Designing a nanobody against an Aspergillus cyanovirin-N domain protein

How does a binder grip a surface made mostly of small and polar residues? This site on an Aspergillus cyanovirin-N domain-containing protein is rich in asparagine, glutamine, threonine and glycine. Water already suits such a surface, so a binder has to compensate for the water it displaces. All structures and binding outcomes described here are computed, not measured.

Target sequence: MSFQDSACNIYLDSDPGDTDRKTSLSATCNNDQGTGMTSQLKLDEALGNQDGRFSWDGQNFSNTARNVRLGMEQREPVLHAELKNESGEYTGSDTQLGEHVGNVDGQLRWNS

Starting nanobody: EVQLVESGGGLVQAGGSLRLSCVASGIIFEDASLAWYRQPPGNERDWVATIQGERLFYADSVKGRFTVSRDNAKNTLYLQMNSLEPEDTATYYCWDQRDNIWGQGTLVTVSS

Predicted structure:
């Protein structure tokens, strides 16, 4: 189910200086025929910020984030960011993308 | 310092085979995400194949004809190219994703 087991070239496609503050996950994913397909998934469509912590039932986390980066820990893609809490302070938060993102025939997709 | 040096290019007739080598220094070879790209004359650089650990990724245009592999003891990335076609004519580059380092390229010309 986790996309990273059948993908390479995994990175974040975002510009922290851009006023649109968008974060996309990009990867080259093998399809069912073994052909590598480049795919992107807009993380802001399903990922938000609730009081300084990532929230998977939200959206637009990038608008209140800084230092957004992707780490690969034990082959698990972990999203890290500092997220603005209700007091206006940035707090560190992380979340594992592999539980929420899969590869369906060469395309990044949300799991369920 | 990371360095990648390609070799093995040359002139070959259609239907023929070539094996390209890319010798790497200054990287932890076993952990590397290494790729082959090619740039046909007058065109943009196209992705060909990637090896990351035991996982292999191929572009549709080369799947079934090209095989990427590596020899960790020799720090060498290989591209075995079989059933070559004139459309495979290009300068072939190896690429280290982590360091964003390219080799100098090796020219492959496939005559009809």
């Amino acid at each position: 189910m986790s996309f990273q087991d059948s993908a390479c070239n995994i990175y974040l496609d975002s510009d922290p200086g851009d006023t649109d503050r968008k974060t996309s996950l990009s990867a080259t994913c093998n399809n069912d025929q073994g052909t590598g397909m480049t795919s992107q998934l807009k993380l802001d469509e399903a990922l938000g910020n609730q009081d300084g912590r990532f929230s998977w039932d939200g959206q637009n986390f990038s608008n209140t984030a800084r230092n957004v980066r992707l780490g690969m820990e034990q082959r698990e893609p972990v999203l890290h960011a500092e997220l603005k809490n209700e007091s206006g302070e940035y707090t560190g938060s992380d979340t594992q993308l592999g539980e929420h993102v899969g590869n369906v025939d060469g395309q990044l997709r949300w799991n369920s | 310092e990371v360095q990648l040096v390609e070799s093995g290019g040359g002139l070959v007739q259609a239907g023929g085979s070539l094996r390209l080598s890319c010798v790497a220094s200054g990287i932890i070879f076993e952990d590397a995400s290494l790729a082959w790209y090619r740039q046909p004359p007058g065109n943009e650089r196209d992705w060909v194949a990637t090896i990351q650990g035991e996982r292999l990724f191929y572009a549709d245009s080369v799947k079934g004809r090209f095989t990427v592999s590596r020899d960790n003891a020799k720090n060498t990335l290989y591209l075995q190219m079989n059933s070559l076609e004139p459309e495979d004519t290009a300068t072939y580059y190896c690429w280290d994703q982590r360091d964003n380092i390219w080799g100098q390229g090796t020219l492959v010309t496939v005559s009809s």

In the starting model, much of the contact comes from the nanobody's second binding loop, CDR2, and the framework around it. Each variant applies one or more swaps to the best design so far, and every swap is in the binder.

1. What does L56F do? Prediction: binding is essentially unchanged in the model, and the starting design stays. Leucine and phenylalanine at this CDR2 position both hydrogen-bond to target N30 through their backbone, which may explain why the larger side chain makes little difference.

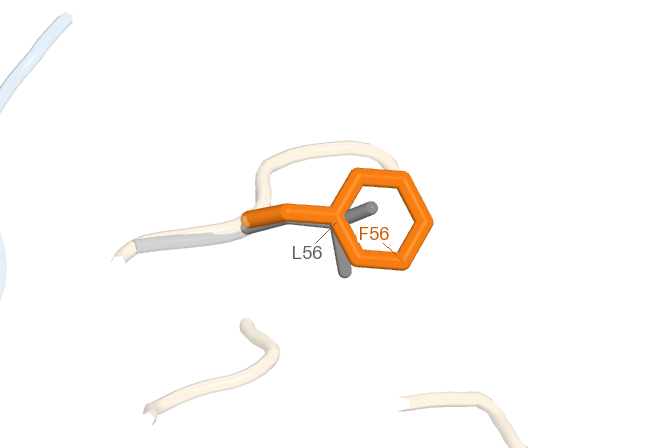
L56F, with the old side chain gray and the new one orange; target residues, blue in these close-ups, are too distant to appear here. Here and below, any dashes link polar atoms that lie close in one sampled model; some don't hold up in repeat predictions, and the text doesn't count them.

2. How does L56V+A59Q fare? Prediction: it underperforms in silico. Before these CDR2 swaps, L56 bonds to target N30 and A59 only grazes target T35. Afterward, the binder cannot be placed reliably. Valine branches close to the backbone and might disturb its shape, but either swap could be responsible.

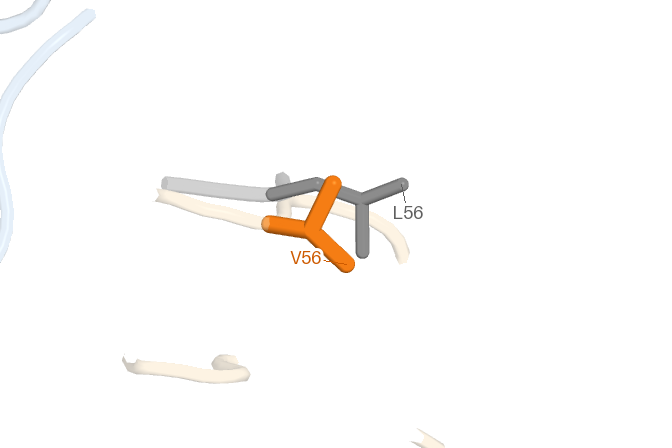
L56V, with no target residue near enough to draw.

3. What happens with T50R+F57L+Y58V? Prediction: the modelled interface deteriorates. In CDR2, T50 rests against target C8, F57 covers target S6, A7, C8 and N30, and Y58 pairs its backbone with that of target G36. The variant has no dependable binding geometry. A long, charged arginine may crowd the C8 patch, though its effect is not isolated.

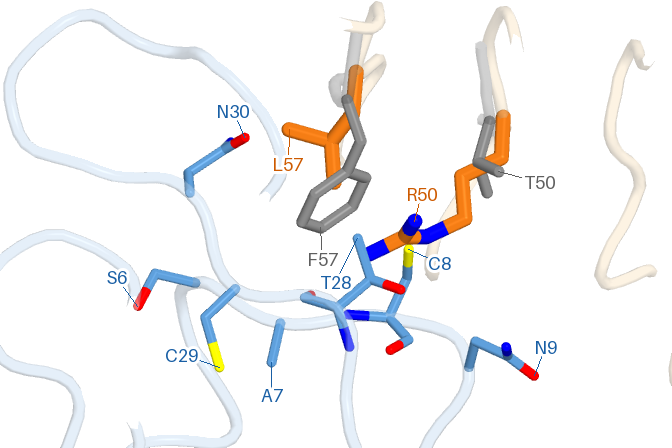
F57L and T50R overlaid on the earlier pose, near target S6, A7, C8 and N30.

4. What is the effect of L56A+Y58F? Prediction: the pair is predicted to destabilize the complex. Binder L56 and Y58 use backbone atoms to reach target N30 and G36, respectively. Alanine and phenylalanine retain those atoms, yet the binder's placement becomes uncertain, so the contacts do not explain the loss.

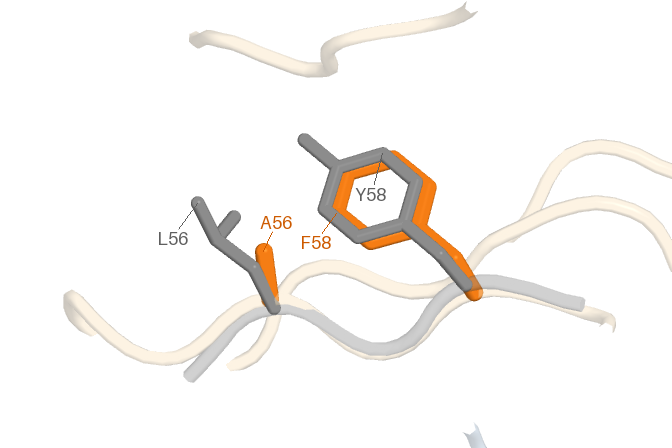
Y58F and L56A, with no target residue within drawing range.

5. How about R55G+F57N+Q97F? Prediction: computed binding is reduced. The swaps replace R55 in CDR2, which hydrogen-bonds to the backbone of target Q4, the F57 ring, and Q97 in the CDR3 loop, which touches target N9. No reliable arrangement emerges, and the cost cannot be divided among them.

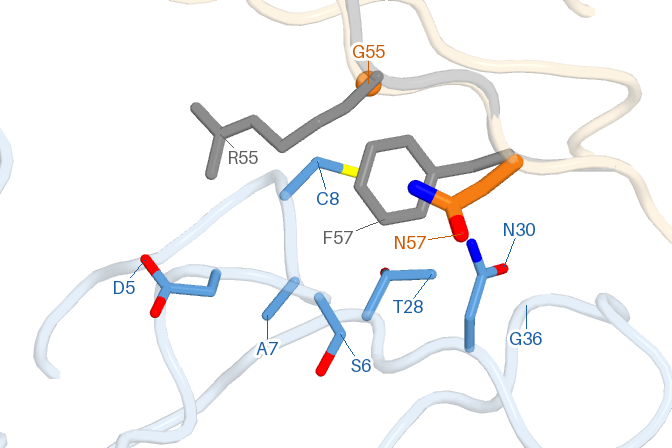
F57N and R55G superimposed on the earlier pose, beside target D5, S6, A7, C8 and N30.

6. What comes of R55Y+L56S+F57Y? Prediction: this variant underperforms the starting design in silico. The original residues span the target from Q4 to N30, while their replacements find no well-defined position. Tyrosine at 57 adds a hydroxyl that could be costly to bury, but the other swaps may matter as much.

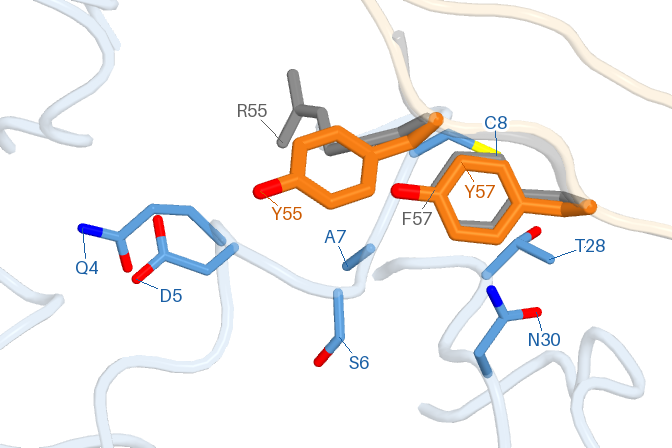
F57Y and R55Y on the earlier pose, with target Q4, D5, A7, C8 and N30.

7. What does F57I do by itself? Prediction: the modelled interface deteriorates. Isoleucine is hydrophobic too, but smaller than the flat ring lying across target S6, A7, C8 and N30. The model no longer settles on a complex, suggesting that hydrophobicity alone is insufficient in this version of the loop.

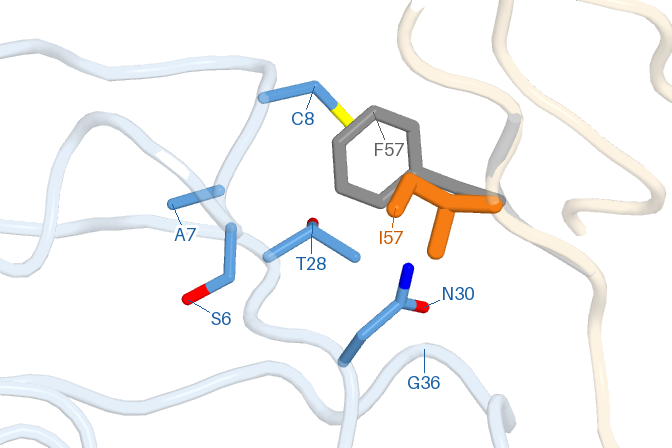
F57I overlaid on the earlier pose, facing target S6, A7, C8 and N30.

8. How does F57P+Q97R compare? Prediction: expected binding is reduced, with no trustworthy geometry to inspect. Proline removes the ring from the target's C8 patch and restricts the CDR2 backbone, while arginine adds charge where Q97 meets target N9. Either could contribute.

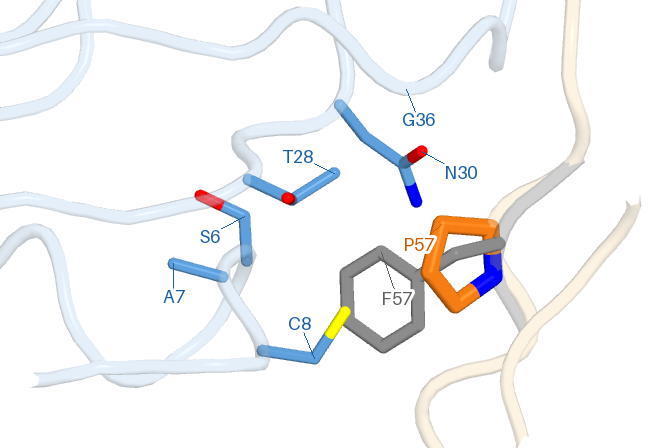
F57P placed on the earlier pose, near target S6, A7, C8 and N30.

9. What follows from F57M+Y58A+A59K? Prediction: the swaps are predicted to destabilize the complex, so the starting design remains the best design so far. This CDR2 stretch normally runs from the target's C8 patch to its T35 and G36. Losing both aromatic side chains may loosen it, although the new contacts are too uncertain to read.

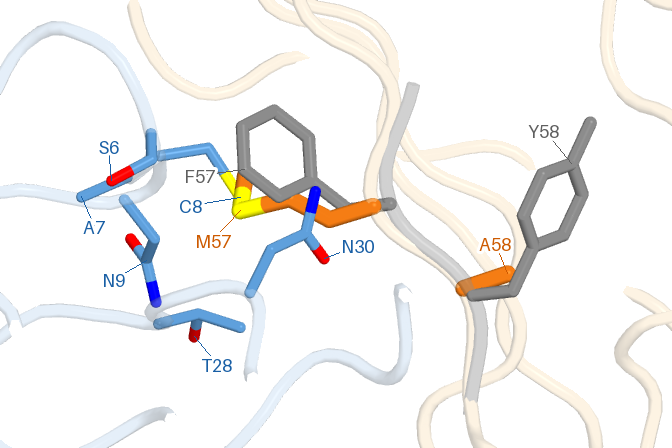
F57M and Y58A on the earlier pose, with target A7, C8, N9 and N30.

10. What happens with F29D+R98D? Prediction: the modelled interface improves, and both swaps are carried forward. Neither position, 29 in CDR1 or 98 in CDR3, touches the target consistently before or after. Elsewhere, binder R55 gains contact with target D5, and framework K63 loses contact with target T35. A more negative binder may suit target R75, but direct contacts do not establish the cause.

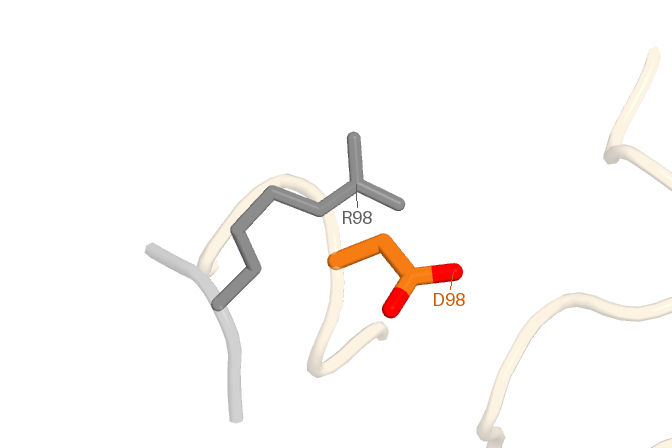
R98D, with no target residue close enough to show.

11. How does D31E+Y58I fare? Prediction: it underperforms the best design so far in silico. In that design, D31 in CDR1 forms a salt bridge with target R75, and Y58 bonds to target G36. The variant's placement is unreliable. Glutamate keeps the charge, so its extra length or the branched isoleucine may be the difficulty.

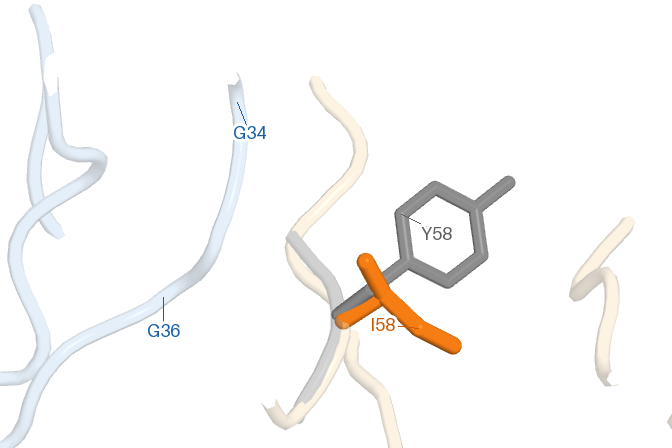
Y58I beside target G34 and G36.

12. And D31Q+Y58T? Prediction: computed binding is sharply reduced, again without a dependable pose. Neutral glutamine cannot form the salt bridge to target R75, which could explain a larger loss than with glutamate. However, the residue at 58, the backbone partner of target G36, also differs.

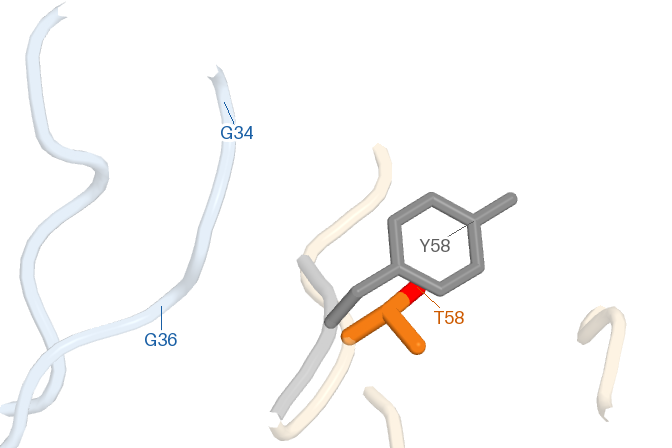
Y58T beside target G34 and G36.

13. What is the effect of R55Q? Prediction: this swap is predicted to stabilize the complex, and it is kept. Arginine hydrogen-bonds to the backbone of target Q4 and D5, in a helix, whereas glutamine retains only the bond to D5. Meanwhile, binder Q52 gains a hydrogen bond to the backbone of target A7 and contact with C8, and binder K63 regains target T35. The shorter, neutral side chain may let CDR2 sit more snugly.

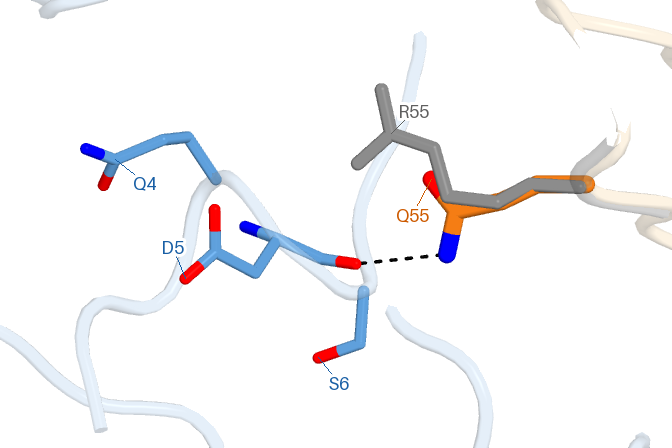
R55Q next to target Q4, D5 and S6.

14. What does F57K do? Prediction: the modelled interface deteriorates severely, leaving no credible placement. Lysine puts a charge where the ring covers target S6, A7, C8 and N30. None of these offers an opposite charge, so stripping water from the lysine is probably expensive.

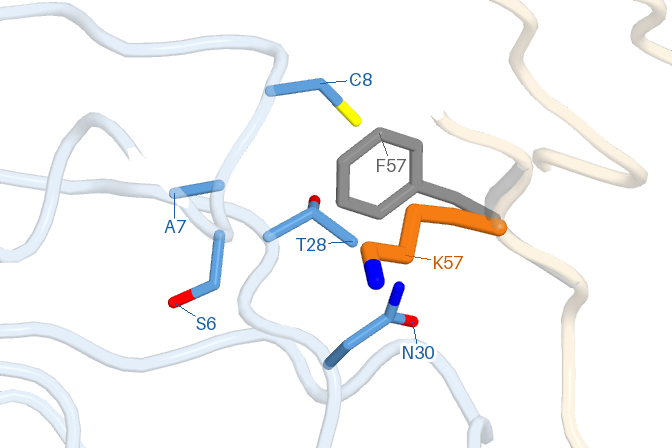
F57K superimposed on the earlier pose, against target S6, A7, C8, T28 and N30.

15. How about L56N+F57Q+Y58D? Prediction: it underperforms by a wide margin in silico. This stretch supplies backbone bonds to target N30 and G36 and covers the C8 patch. With polar side chains throughout, its position is unresolved, plausibly because the nonpolar support for those bonds is gone.

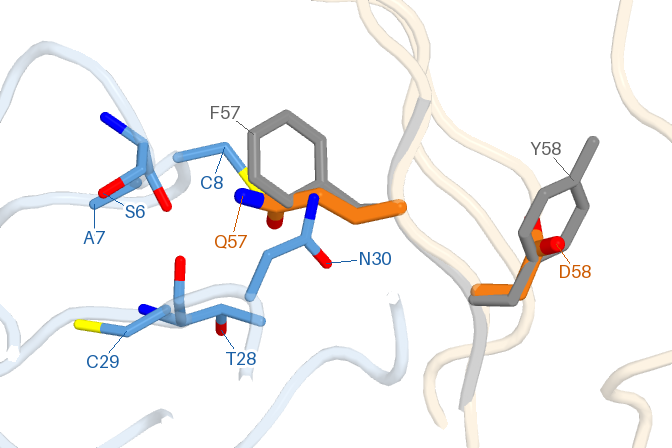
F57Q and Y58D on the earlier pose, near target A7, C8, T28 and N30.

16. What comes of T50M+Q52E+L56K? Prediction: expected binding is greatly reduced. Beforehand, binder T50 and Q52 both touch target C8, with Q52 also bonding to target A7 and L56 to target N30. The variant yields no clear arrangement. Added bulk or new charges could each upset this compact, neutral patch.

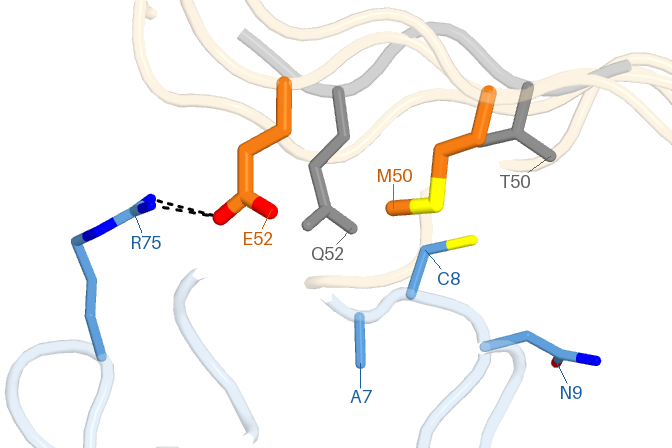
Q52E and T50M with target A7, C8, N9 and R75.

17. How does Q52M+E54G+F57I compare? Prediction: computed binding is greatly improved, making this the best design so far. M52 trades glutamine's bond to target A7 and contact with C8 for a snug fit against target D5 and A7. I57 keeps target A7, C8 and N30 but gives up S6. Position 54, also in CDR2, has no lasting target contact either way. Binder Q55 now touches target S6 and drops its bond to D5, framework W47 reaches target C8, and binder D29 gains a salt bridge to target R75, while binder K63 loses target T35. Since F57I alone underperforms in variant 7, its value seems to depend on context. Methionine's contacts, glycine's flexibility or the swaps already adopted may accommodate it.

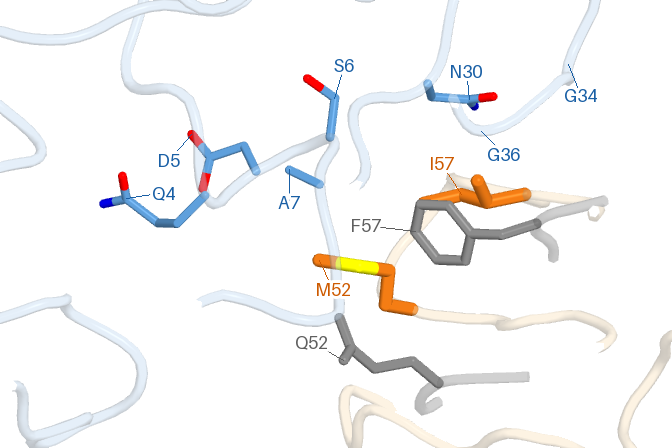
F57I and Q52M among target D5, S6, A7 and N30.

18. What happens with G53A? Prediction: modelled binding is about unchanged, and glycine stays. This CDR2 position goes from no persistent contact to brushing target D5, while binder M52 loses contact with target A7. The added methyl group appears to be tolerated without a net benefit.

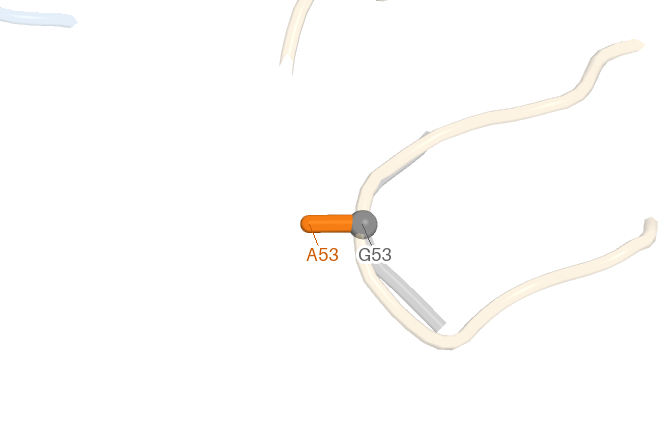
G53A, with no target residue near enough to include.

19. What does I57Q do? Prediction: it is predicted to destabilize the complex strongly. Isoleucine sits against target A7, C8 and N30, whereas glutamine leaves the binding geometry undetermined. Together with F57K, this single swap suggests that the patch needs a nonpolar partner, and that even an uncharged polar group is costly.

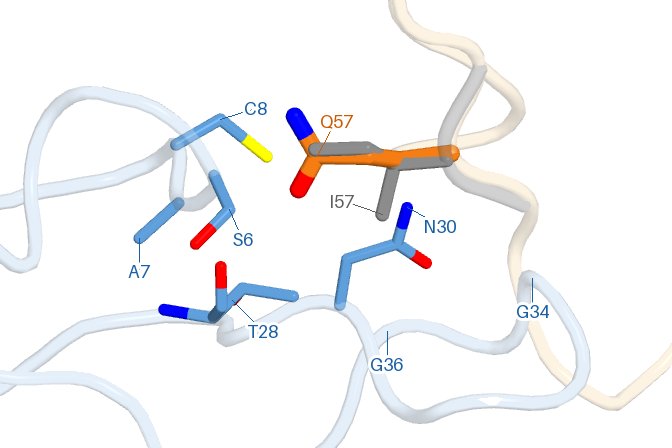
I57Q overlaid on the earlier pose, near target S6, A7, C8 and N30.

The best design overall is variant 17, which far outperforms the starting nanobody in silico and has a confidently modelled interface. It carries F29D+Q52M+E54G+R55Q+F57I+R98D.

Final sequence: EVQLVESGGGLVQAGGSLRLSCVASGIIDEDASLAWYRQPPGNERDWVATIMGGQLIYADSVKGRFTVSRDNAKNTLYLQMNSLEPEDTATYYCWDQDDNIWGQGTLVTVSS

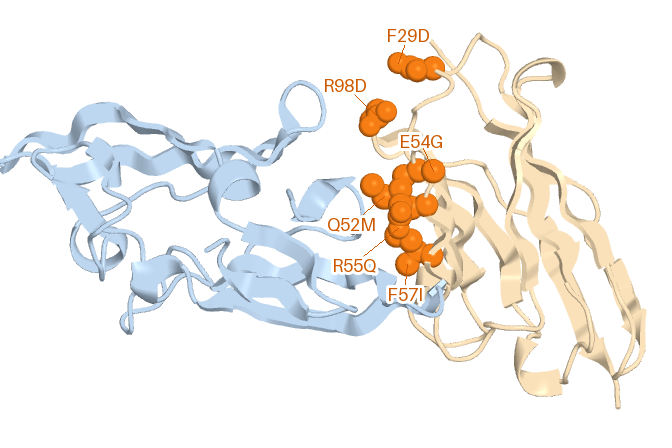
The final complex, with the target pale blue, the binder pale orange and side chains that differ from the start as orange spheres.

So what does this target want? The predictions favor a largely nonpolar cover over target A7 and C8, supplied by binder W47, T50, M52 and I57. Position 57 does best with a hydrophobic side chain matched to its surroundings: phenylalanine in the starting loop, or isoleucine alongside M52 and G54. At 55, glutamine is favored over arginine, and in the final model it touches target S6 and hydrogen-bonds to N30.

Around that center, the favored design uses backbone hydrogen bonds from L56 to target N30 and from Y58 to target G34 and G36. Position 56 accepts leucine or phenylalanine. Tyrosine is the safest choice at 58, although it is never swapped alone. The framework contributes too: Y37 bonds to target N9, D60 rests against target T35, and K63 bonds to the backbone of target Q33. Acidic side chains suit target R75, which ends up forming salt bridges with binder D29 and D98.

The predictions disfavor charged or polar residues at binder position 57 and, on the weaker evidence of combined swaps, an all-polar stretch from 56 to 58 or added bulk and charge around 50 and 52. They also favor judging neighboring swaps together, since a side chain that underperforms in one loop can belong to a much better design in another.